# Reading a Mixed Greasy and Charged Surface: A Nanobody Against an S24 Family Peptidase

How does a binder cover a surface that is partly greasy and partly charged? Nonpolar side chains want to be buried against other nonpolar side chains, while charged ones want an opposite charge or a hydrogen bond. Here both kinds of demand sit within the reach of one loop.

The target is an S24 family peptidase from Neisseria lisongii, possibly one domain of the full protein. The binder is a nanobody, numbered sequentially along the chain shown.

Target sequence: MKQAVFSTPALPVADFCGVSLHTYTLESDCMLPTFHVGDTVGLRPCGGFIGEGVYLLQSLDTGAILLRRVCLSLKGLRLVCDNPIYRDIDLRTEELYRHFRFIGKTALQCRFFEQVEAVQ

Starting nanobody sequence: DVQLVESGGGLVHPGGSLRLSCAASGRTVSRYNMGWFRQAPGKDREFVAAISSNGGSTYYADSVQGRFTISRDNDKNSVYLQMNSLKPEDTAVYYCAAENDDDIIPLREAYLYWGRGTQVTVSS

Here is the predicted structure of the unmutated complex.
Amino acid sequence: MKQAVFSTPALPVADFCGVSLHTYTLESDCMLPTFHVGDTVGLRPCGGFIGEGVYLLQSLDTGAILLRRVCLSLKGLRLVCDNPIYRDIDLRTEELYRHFRFIGKTALQCRFFEQVEAVQ
Amino acid sequence: DVQLVESGGGLVHPGGSLRLSCAASGRTVSRYNMGWFRQAPGKDREFVAAISSNGGSTYYADSVQGRFTISRDNDKNSVYLQMNSLKPEDTAVYYCAAENDDDIIPLREAYLYWGRGTQVTVSS
Repeated sequence: MKQAVFSTPALPVADFCGVSLHTYTLESDCMLPTFHVGDTVGLRPCGGFIGEGVYLLQSLDTGAILLRRVCLSLKGLRLVCDNPIYRDIDLRTEELYRHFRFIGKTALQCRFFEQVEAVQ
Repeated sequence: DVQLVESGGGLVHPGGSLRLSCAASGRTVSRYNMGWFRQAPGKDREFVAAISSNGGSTYYADSVQGRFTISRDNDKNSVYLQMNSLKPEDTAVYYCAAENDDDIIPLREAYLYWGRGTQVTVSS
């Protein structure tokens, strides 16, 4: 049985008032209205669930990078899209770890009020 | 709501081929990732194959890789599963399903809409 192995993604790092965080820019509307396409989140690295909140995850089946709210549920843990047109995924905790890698928990969110271009 | 109707199942000898079709109605499926799952008697429904909404990505369970091909025709609001080199282990009820996530998530928990299934039997 052959399975694709996905490396942990190399995320950009940015400095926020003396704190260096890995960053991710959201490309999906799945977390509306909380996060908008183009928002950048700063991430506290984690290897697993460390309390309810929004996490960056990687699918171990496809390699896809997902931003999801992770909540406790009666079954174990629930992956929640804040946008209600998307379906939640509710799994036993052990099963969730078989399918998803935790990359980090969101620590901050950035959104430009105006378009800002890099100085050349 | 999306209604999904599978067809093309039947009885086939080992090494044979079948083509399953999934016709959608009620709403166009062009926005949805589409998948096939299967369930053998006494077992859980398992992932078989998926195709992204724009048709650009496909994903297959290891057990069918190289033998099965998923495709879609958005003009006909339909999804297909070409099954070649069929084995007795492929015997199951095959279900068409739809999810609206941005990326394929090959878990049954991610799928919103399901067909009633079509029986495939591979037997000498």

On the target, the strand residues A64, L66, I89, L91 and F100 offer nonpolar surface. Around them lie the basic residues R68, K75 and R87 and the acidic residues D29, D61 and E95. The nanobody approaches mostly with CDR3, its longest loop, helped by Y59 in CDR2.

No laboratory measurement stands behind what follows: the structures are computed, and each effect is called from how a structure prediction model scores the interface. Each mutant carries one new substitution and is compared with the baseline, the best design so far.

## 1. T28S

Problem: Residue 28 of the binder lies in CDR1. In the baseline, T28 has no steady contact with the target. The substitution T28S keeps the hydroxyl and removes a methyl group. You need a binder at least as good as the baseline; does this mutant clear that bar?

Solution: Yes, it is predicted to match it, and the baseline stays as it is. S28 also makes no steady contact. Elsewhere, the binder's N100 now packs on target Y86, with no visible benefit. A small change away from the interface probably has little to act on.

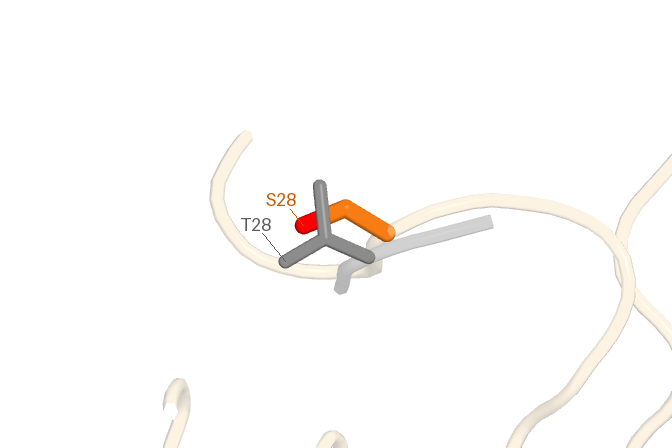
Close-up of T28S, with the old side chain in gray and the new one in orange; target residues would be blue, but none is close enough to be drawn. Throughout, dashed lines are the polar contacts of just the one model drawn; some don't hold up in repeat predictions, and the text doesn't count them.

## 2. E109L

Problem: E109 sits in CDR3. Its backbone hydrogen-bonds to target R87, and its side chain packs on L91. Does the substitution E109L reduce binding to the target?

Solution: Yes, the predicted loss is large, and the baseline is kept. The model no longer settles on a trustworthy arrangement, so there are no new contacts to interpret. Leucine might seem suited to L91, but it gives up glutamate's negative charge near basic K75 and R87, which is a plausible reason for the loss.

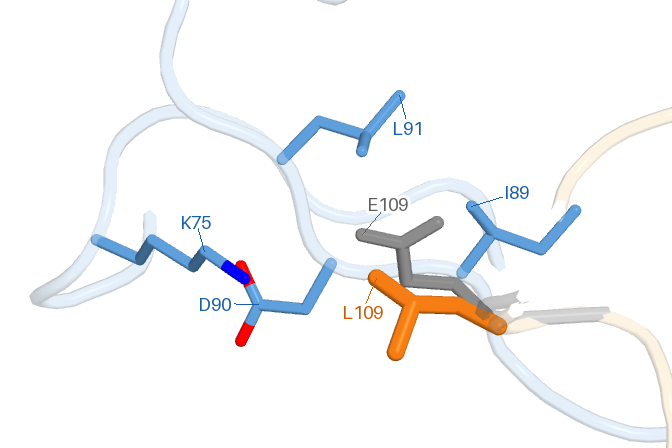
Close-up of E109L, with target residues K75, I89, D90 and L91 drawn.

## 3. I105W

Problem: I105, also in CDR3, packs on target I89, one nonpolar side chain against another. I105W keeps a largely nonpolar character but adds a large aromatic ring system. How should this mutant be ranked against the baseline in binding the target?

Solution: Far below it, by prediction, so I105 stays. Again the model finds no reliable placement for the binder, and the contacts of W105 cannot be read. The likeliest explanation is size: tryptophan may be too bulky for the space that isoleucine fills.

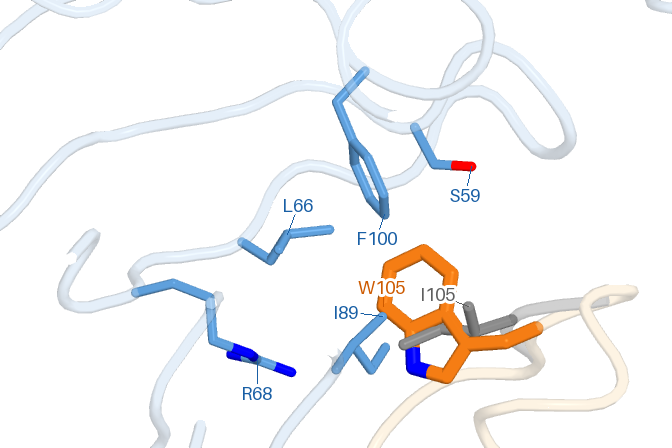
Close-up of I105W, with target residues including L66, R68, I89 and F100 drawn.

## 4. L112D

Problem: L112, near the end of CDR3, packs on target R87. The substitution L112D replaces a nonpolar side chain with a shorter, negatively charged one. Would ordering this mutant give you a better binder than the baseline?

Solution: Yes, a better binder is predicted, and L112D becomes part of the new baseline. D112 still packs on R87 and now forms a salt bridge with it, while the binder's P106 loses its packing on T62. Opposite charges attract, so an acid is probably a better partner for this arginine than leucine.

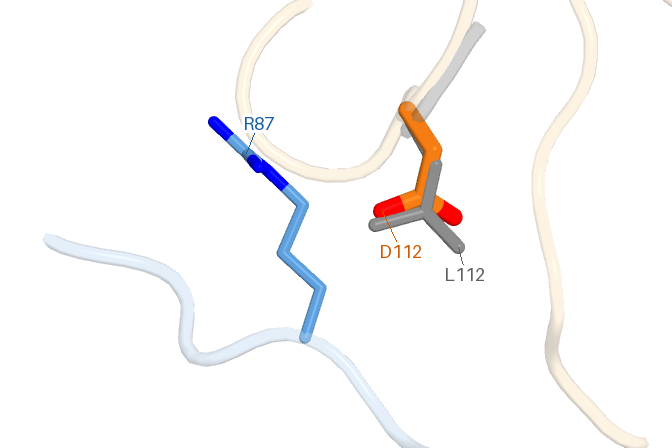
Close-up of L112D, with target residue R87 drawn.

## 5. E109F

Problem: In the new baseline, E109 forms a salt bridge with target K75, packs on L91 and keeps its backbone hydrogen bond to R87. It also lies close to E95, a like charge. Assume E109F is introduced. Is binding to the target predicted to drop?

Solution: Yes, it is predicted to drop a long way, and E109 is retained. No dependable pose emerges for F109. Like leucine at this position, phenylalanine is nonpolar and cannot replace the negative charge facing K75, which may be what costs it.

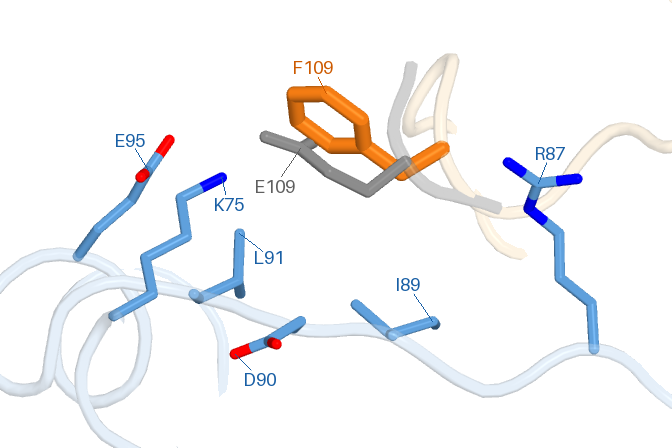
Close-up of E109F, with target residues including K75, R87, L91 and E95 drawn.

## 6. Y111L

Problem: Y111 in CDR3 makes only slight contact with target R87. Y111L removes both the aromatic ring and its hydroxyl. Does this mutant lose or gain affinity relative to the baseline?

Solution: It is predicted to lose affinity, and by a large margin; the baseline is unchanged. The model has no firm placement for the mutant. The slight contact with R87 does not explain so large an effect. Y111 may matter to the shape of the loop rather than to the target directly, but the contacts cannot confirm that.

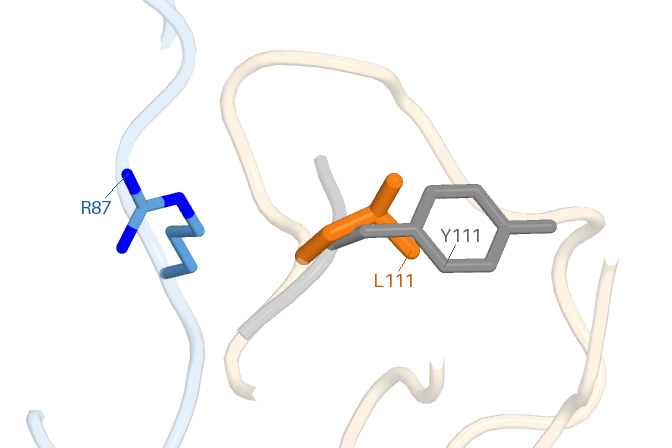
Close-up of Y111L, with the variant laid onto the earlier design's pose and target residue R87 drawn.

## 7. E109S

Problem: The baseline's E109 still has its salt bridge with target K75, its packing on L91, its backbone hydrogen bond to R87 and its acidic neighbor E95. E109S brings in a small side chain that is polar but uncharged. You want a binder no worse than the baseline; does this one qualify?

Solution: No, it is predicted to fall far short, and E109 stays. Once more the interface cannot be placed with confidence. Serine shows that polarity alone is not enough here. Like leucine and phenylalanine, it lacks the negative charge, the one loss common to all three failures.

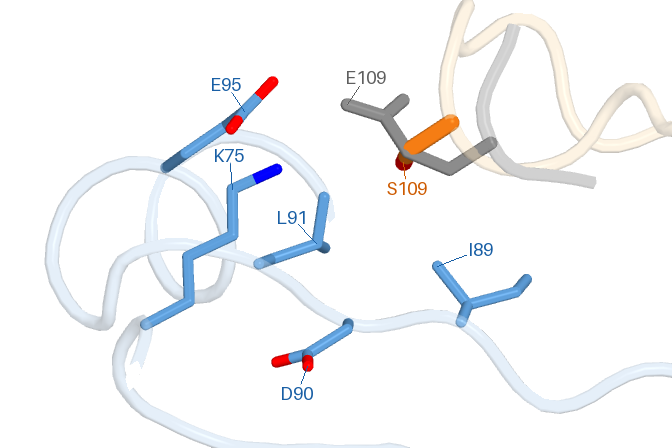
Close-up of E109S, with target residues including K75, L91 and E95 drawn.

## 8. I105L

Problem: I105 packs on target I89 in the baseline. I105L keeps the side chain nonpolar and the same size, changing only where it branches. Does the substitution reduce binding?

Solution: No, predicted binding holds, though it does not improve, so the baseline keeps I105. L105 makes light contact with L66, I89 and F100. P106 regains its packing on T62, while E109 loses its salt bridge with K75. A nonpolar side chain of similar bulk probably meets the same need.

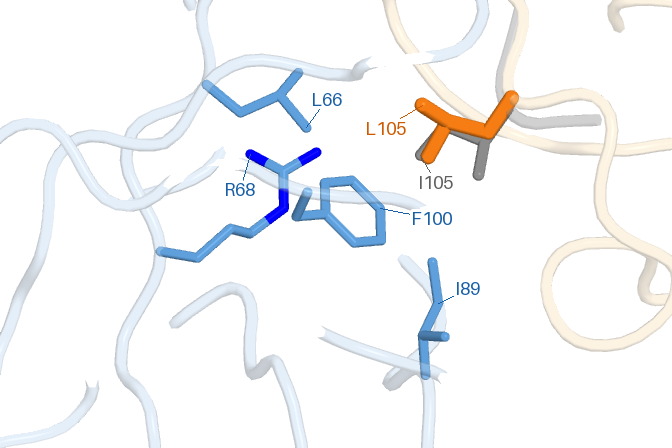
Close-up of I105L, with target residues L66, R68, I89 and F100 drawn.

## 9. D103V

Problem: D103 in CDR3 packs on target A64 and L66, both nonpolar. D103V exchanges an acidic side chain for a compact nonpolar one. Where does this mutant rank against the baseline?

Solution: Above it, by prediction, and D103V joins L112D in the new baseline. V103 packs on A64. Nearby, D102 gains a salt bridge with R68 and packing on S28 and C30, and is no longer close to the like-charged D29; E109 loses its salt bridge with K75. Valine likely suits this nonpolar patch better than a charge does, though the share owed to D102's new contacts cannot be separated.

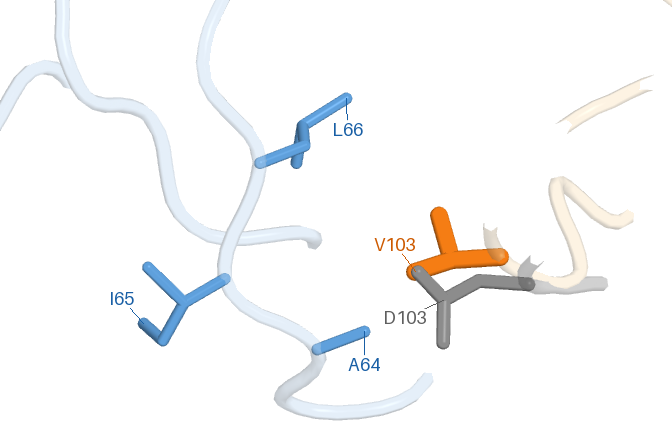
Close-up of D103V, with target residues A64, I65 and L66 drawn.

## 10. D101Q

Problem: In the current baseline, D101 only grazes target R68, Y86, R87 and I89, and it is D102 that pairs with R68. D101Q removes a negative charge and adds a longer, neutral, polar side chain. Is it worth ordering as an improvement?

Solution: Yes, a better binder is predicted, and D101Q joins D103V and L112D in the baseline. Q101 hydrogen-bonds to R68 and to the backbone of R87, and packs on I89. N100 gains a backbone-to-backbone hydrogen bond with R87, D102 packs on Y86, and E109 loses its backbone hydrogen bond to R87. Glutamine's longer amide side chain probably serves polar and nonpolar neighbors together.

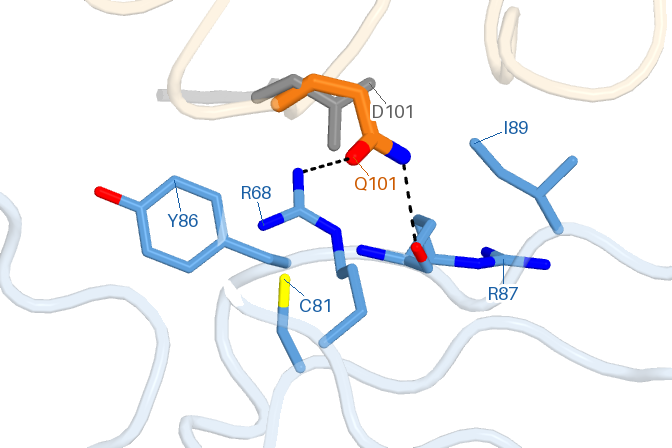
Close-up of D101Q, with target residues including R68, Y86, R87 and I89 drawn.

## 11. I105G

Problem: I105 continues to pack on target I89. I105G removes the side chain altogether. If it is introduced, should binding be expected to drop?

Solution: Yes, a large drop is predicted, and I105 remains. G105 has no steady contact with the target, and the whole pose shifts. Y59 loses its contacts with D61, and N100 loses its hydrogen bond to the backbone of I85. New contacts, such as V103 on F100 and L107 on L91, do not compensate. The loss of nonpolar bulk against I89 is the probable cause.

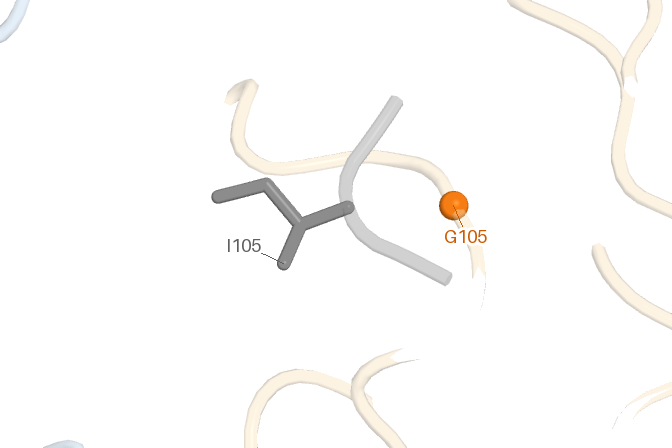
Close-up of I105G, with the old binder laid onto the new pose and no target residue close enough to be drawn.

## 12. P106W

Problem: P106 in CDR3 packs on target D61 and T62, beside the binder's Y59, which also contacts both. P106W puts a large aromatic side chain in place of a compact ring. Does the mutant gain or lose affinity relative to the baseline?

Solution: It is predicted to lose a great deal, so P106 is kept. W106 still packs on D61 and T62, but Y59 loses both its packing on D61 and its hydrogen bond to that residue's backbone. Tryptophan's bulk may crowd out the neighboring tyrosine.

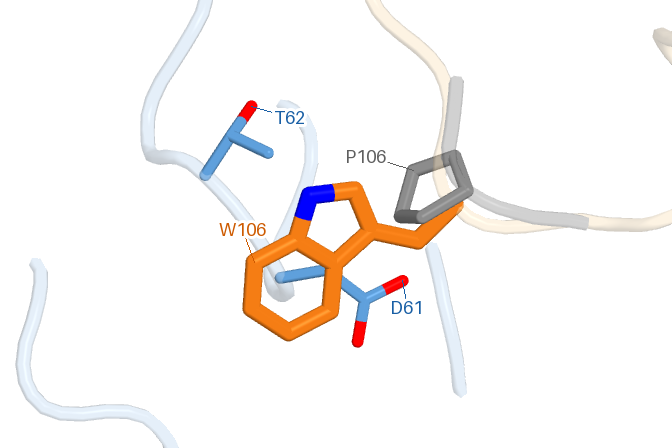
Close-up of P106W, with target residues D61 and T62 drawn.

## 13. Y59N

Problem: Y59 in CDR2 hydrogen-bonds to the backbone of target D61 and packs on D61 and T62. Y59N substitutes a smaller polar side chain. Is the result at least as good as the baseline?

Solution: Yes, it is predicted to be level, and the baseline is not replaced. N59 keeps only the packing on T62, which may be enough here. The comparison is instructive: the contacts with D61 vanish without harm, so their loss alone is unlikely to account for the drop with P106W.

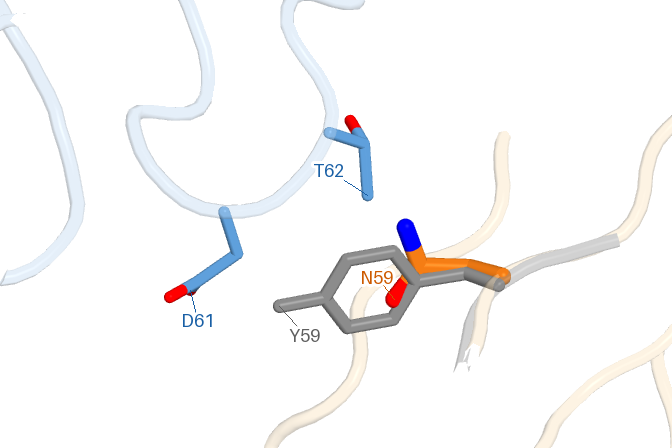
Close-up of Y59N, with target residues D61 and T62 drawn.

## 14. P106H

Problem: P106 again packs on target D61 and T62. P106H introduces a polar aromatic ring, smaller than tryptophan's. Does it reduce binding?

Solution: Yes, a plain reduction is predicted, less severe than with tryptophan, and P106 stays. H106 packs on the same two residues, yet Y59 again loses its contacts with D61. Both replacements are larger than proline, so a compact residue may be what fits, although the listed contacts do not fully explain the loss.

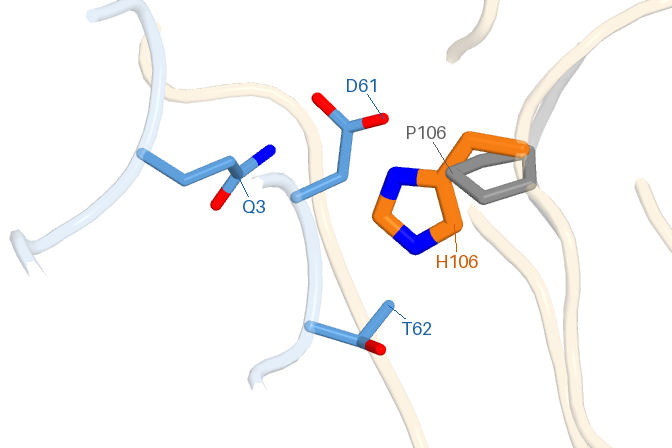
Close-up of P106H, with target residues Q3, D61 and T62 drawn.

## 15. A110V

Problem: A110 in CDR3 packs on target I89. A110V enlarges this small nonpolar side chain slightly. How does the mutant rank against the baseline?

Solution: Level with it, by prediction, so the baseline keeps A110. V110 still packs on I89. I105 gains packing on F100, while V103 loses L66 and E109 loses L91. The extra nonpolar bulk is tolerated, perhaps because these gains and losses offset one another.

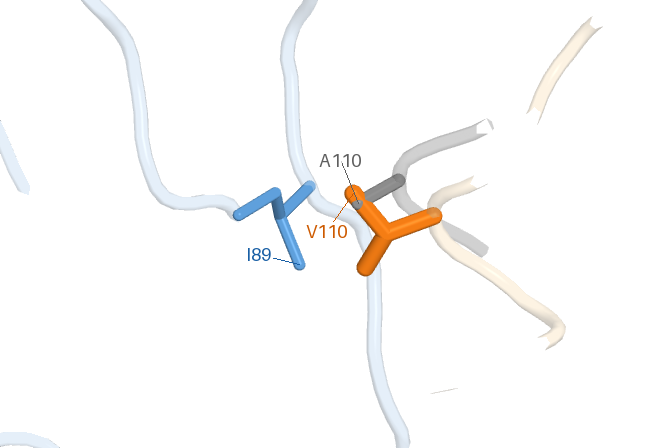
Close-up of A110V, with target residue I89 drawn.

## 16. D102G

Problem: D102 is busy in the baseline: it hydrogen-bonds to target S28, forms a salt bridge with R68, and packs on S28, C30 and Y86. D102G deletes the side chain. Would you get a better binder by ordering it?

Solution: No, a far worse one is predicted, and D102 stays. G102 merely brushes Y86. Q101 now reaches R68 through its backbone instead of its side chain, and N100 loses its backbone-to-backbone hydrogen bond with R87. Glycine can supply neither the charge nor the side-chain hydrogen bond, which probably explains much of the loss.

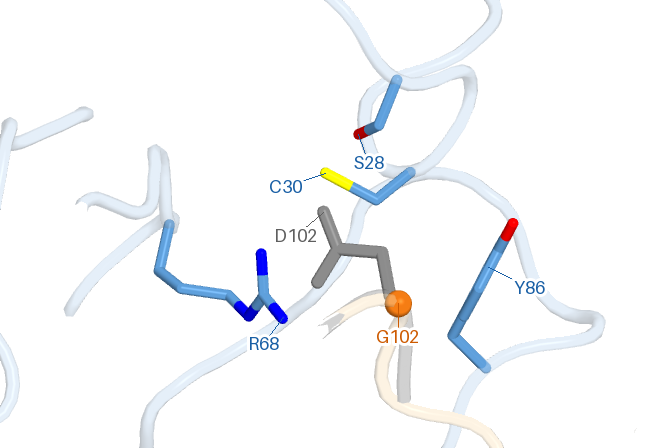
Close-up of D102G, with target residues S28, C30, R68 and Y86 drawn.

## 17. L107E

Problem: L107 in CDR3 packs on target H99 and F100. L107E replaces a nonpolar side chain with a negatively charged one. Suppose it is made; does predicted binding fall?

Solution: Yes, a plain fall is predicted, and L107 is retained. E107 packs on H99 and hydrogen-bonds to it, but the packing on F100 is gone and the new charge lies close to acidic D61 and E95. Repulsion between like charges probably outweighs the added hydrogen bond.

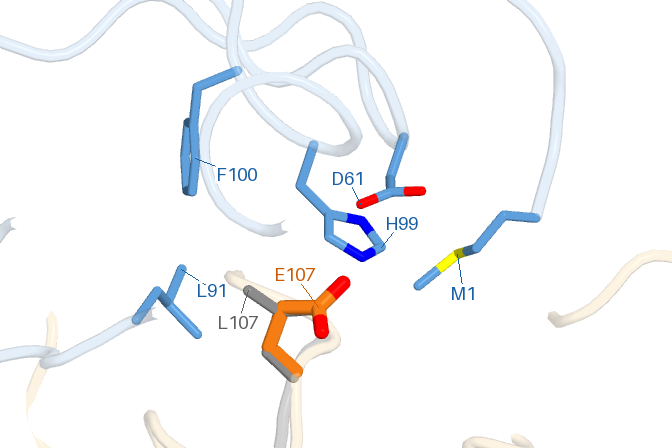
Close-up of L107E, with target residues including D61, H99 and F100 drawn.

## 18. R31V

Problem: R31 in CDR1 touches target I85 only lightly. R31V removes a long, positively charged side chain and leaves a short nonpolar one. Is affinity gained or lost relative to the baseline?

Solution: Neither is predicted, and the baseline stands. V31 has no steady contact with the target. Because R31 contributed so little contact, there was probably little to lose.

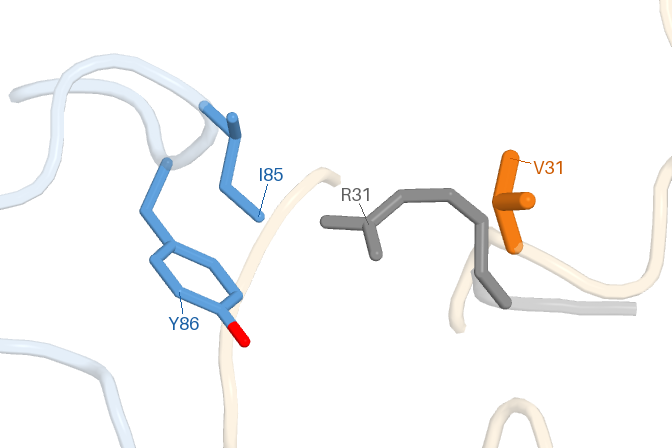
Close-up of R31V, with target residues I85 and Y86 drawn.

## The best design

The overall best is the baseline carrying L112D, D103V and D101Q. It is predicted to be far better than the starting nanobody, with a confidently modelled interface; whether it binds in reality is unknown.

Final nanobody sequence: DVQLVESGGGLVHPGGSLRLSCAASGRTVSRYNMGWFRQAPGKDREFVAAISSNGGSTYYADSVQGRFTISRDNDKNSVYLQMNSLKPEDTAVYYCAAENQDVIIPLREAYDYWGRGTQVTVSS

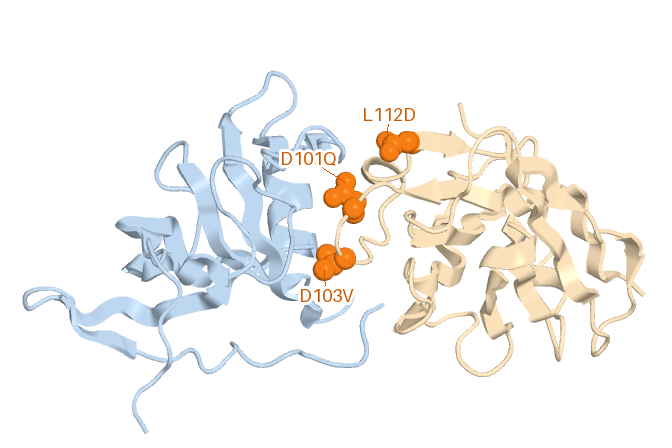
The whole final complex, with the target in pale blue, the binder in pale orange and the side chains that differ from the start as orange spheres.

## What this target wants from a binder

The predictions favor a CDR3 that matches each patch of the target in kind. Against I89, position 105 calls for a mid-sized nonpolar side chain: isoleucine and leucine serve equally, while glycine and tryptophan fail. Position 110 accepts alanine or valine. Near A64 and L66, valine at 103 is favored over aspartate, and leucine at 107 suits H99 and F100 better than glutamate, which comes close to D61 and E95.

Charge pays where a basic partner is waiting. Aspartate at 112 pairs with R87, and aspartate at 102 pairs with R68 and also reaches S28. At 101, neutral glutamine is favored over a second acid beside D102. Glutamate at 109 outperforms leucine, phenylalanine and serine, but the reason stays uncertain, since its salt bridge with K75 is absent from the best design.

Proline at 106 is favored over tryptophan and histidine beside D61 and T62. Y111 is best left alone as well, even though its contacts do not show why leucine fails there. Positions 28, 31 and 59 tolerate the changes tried, so they offer room for variation but no predicted gain so far. Above all, avoid oversized side chains at 105 and 106, missing side chains at 102 and 105, and new negative charge beside the target's own acids.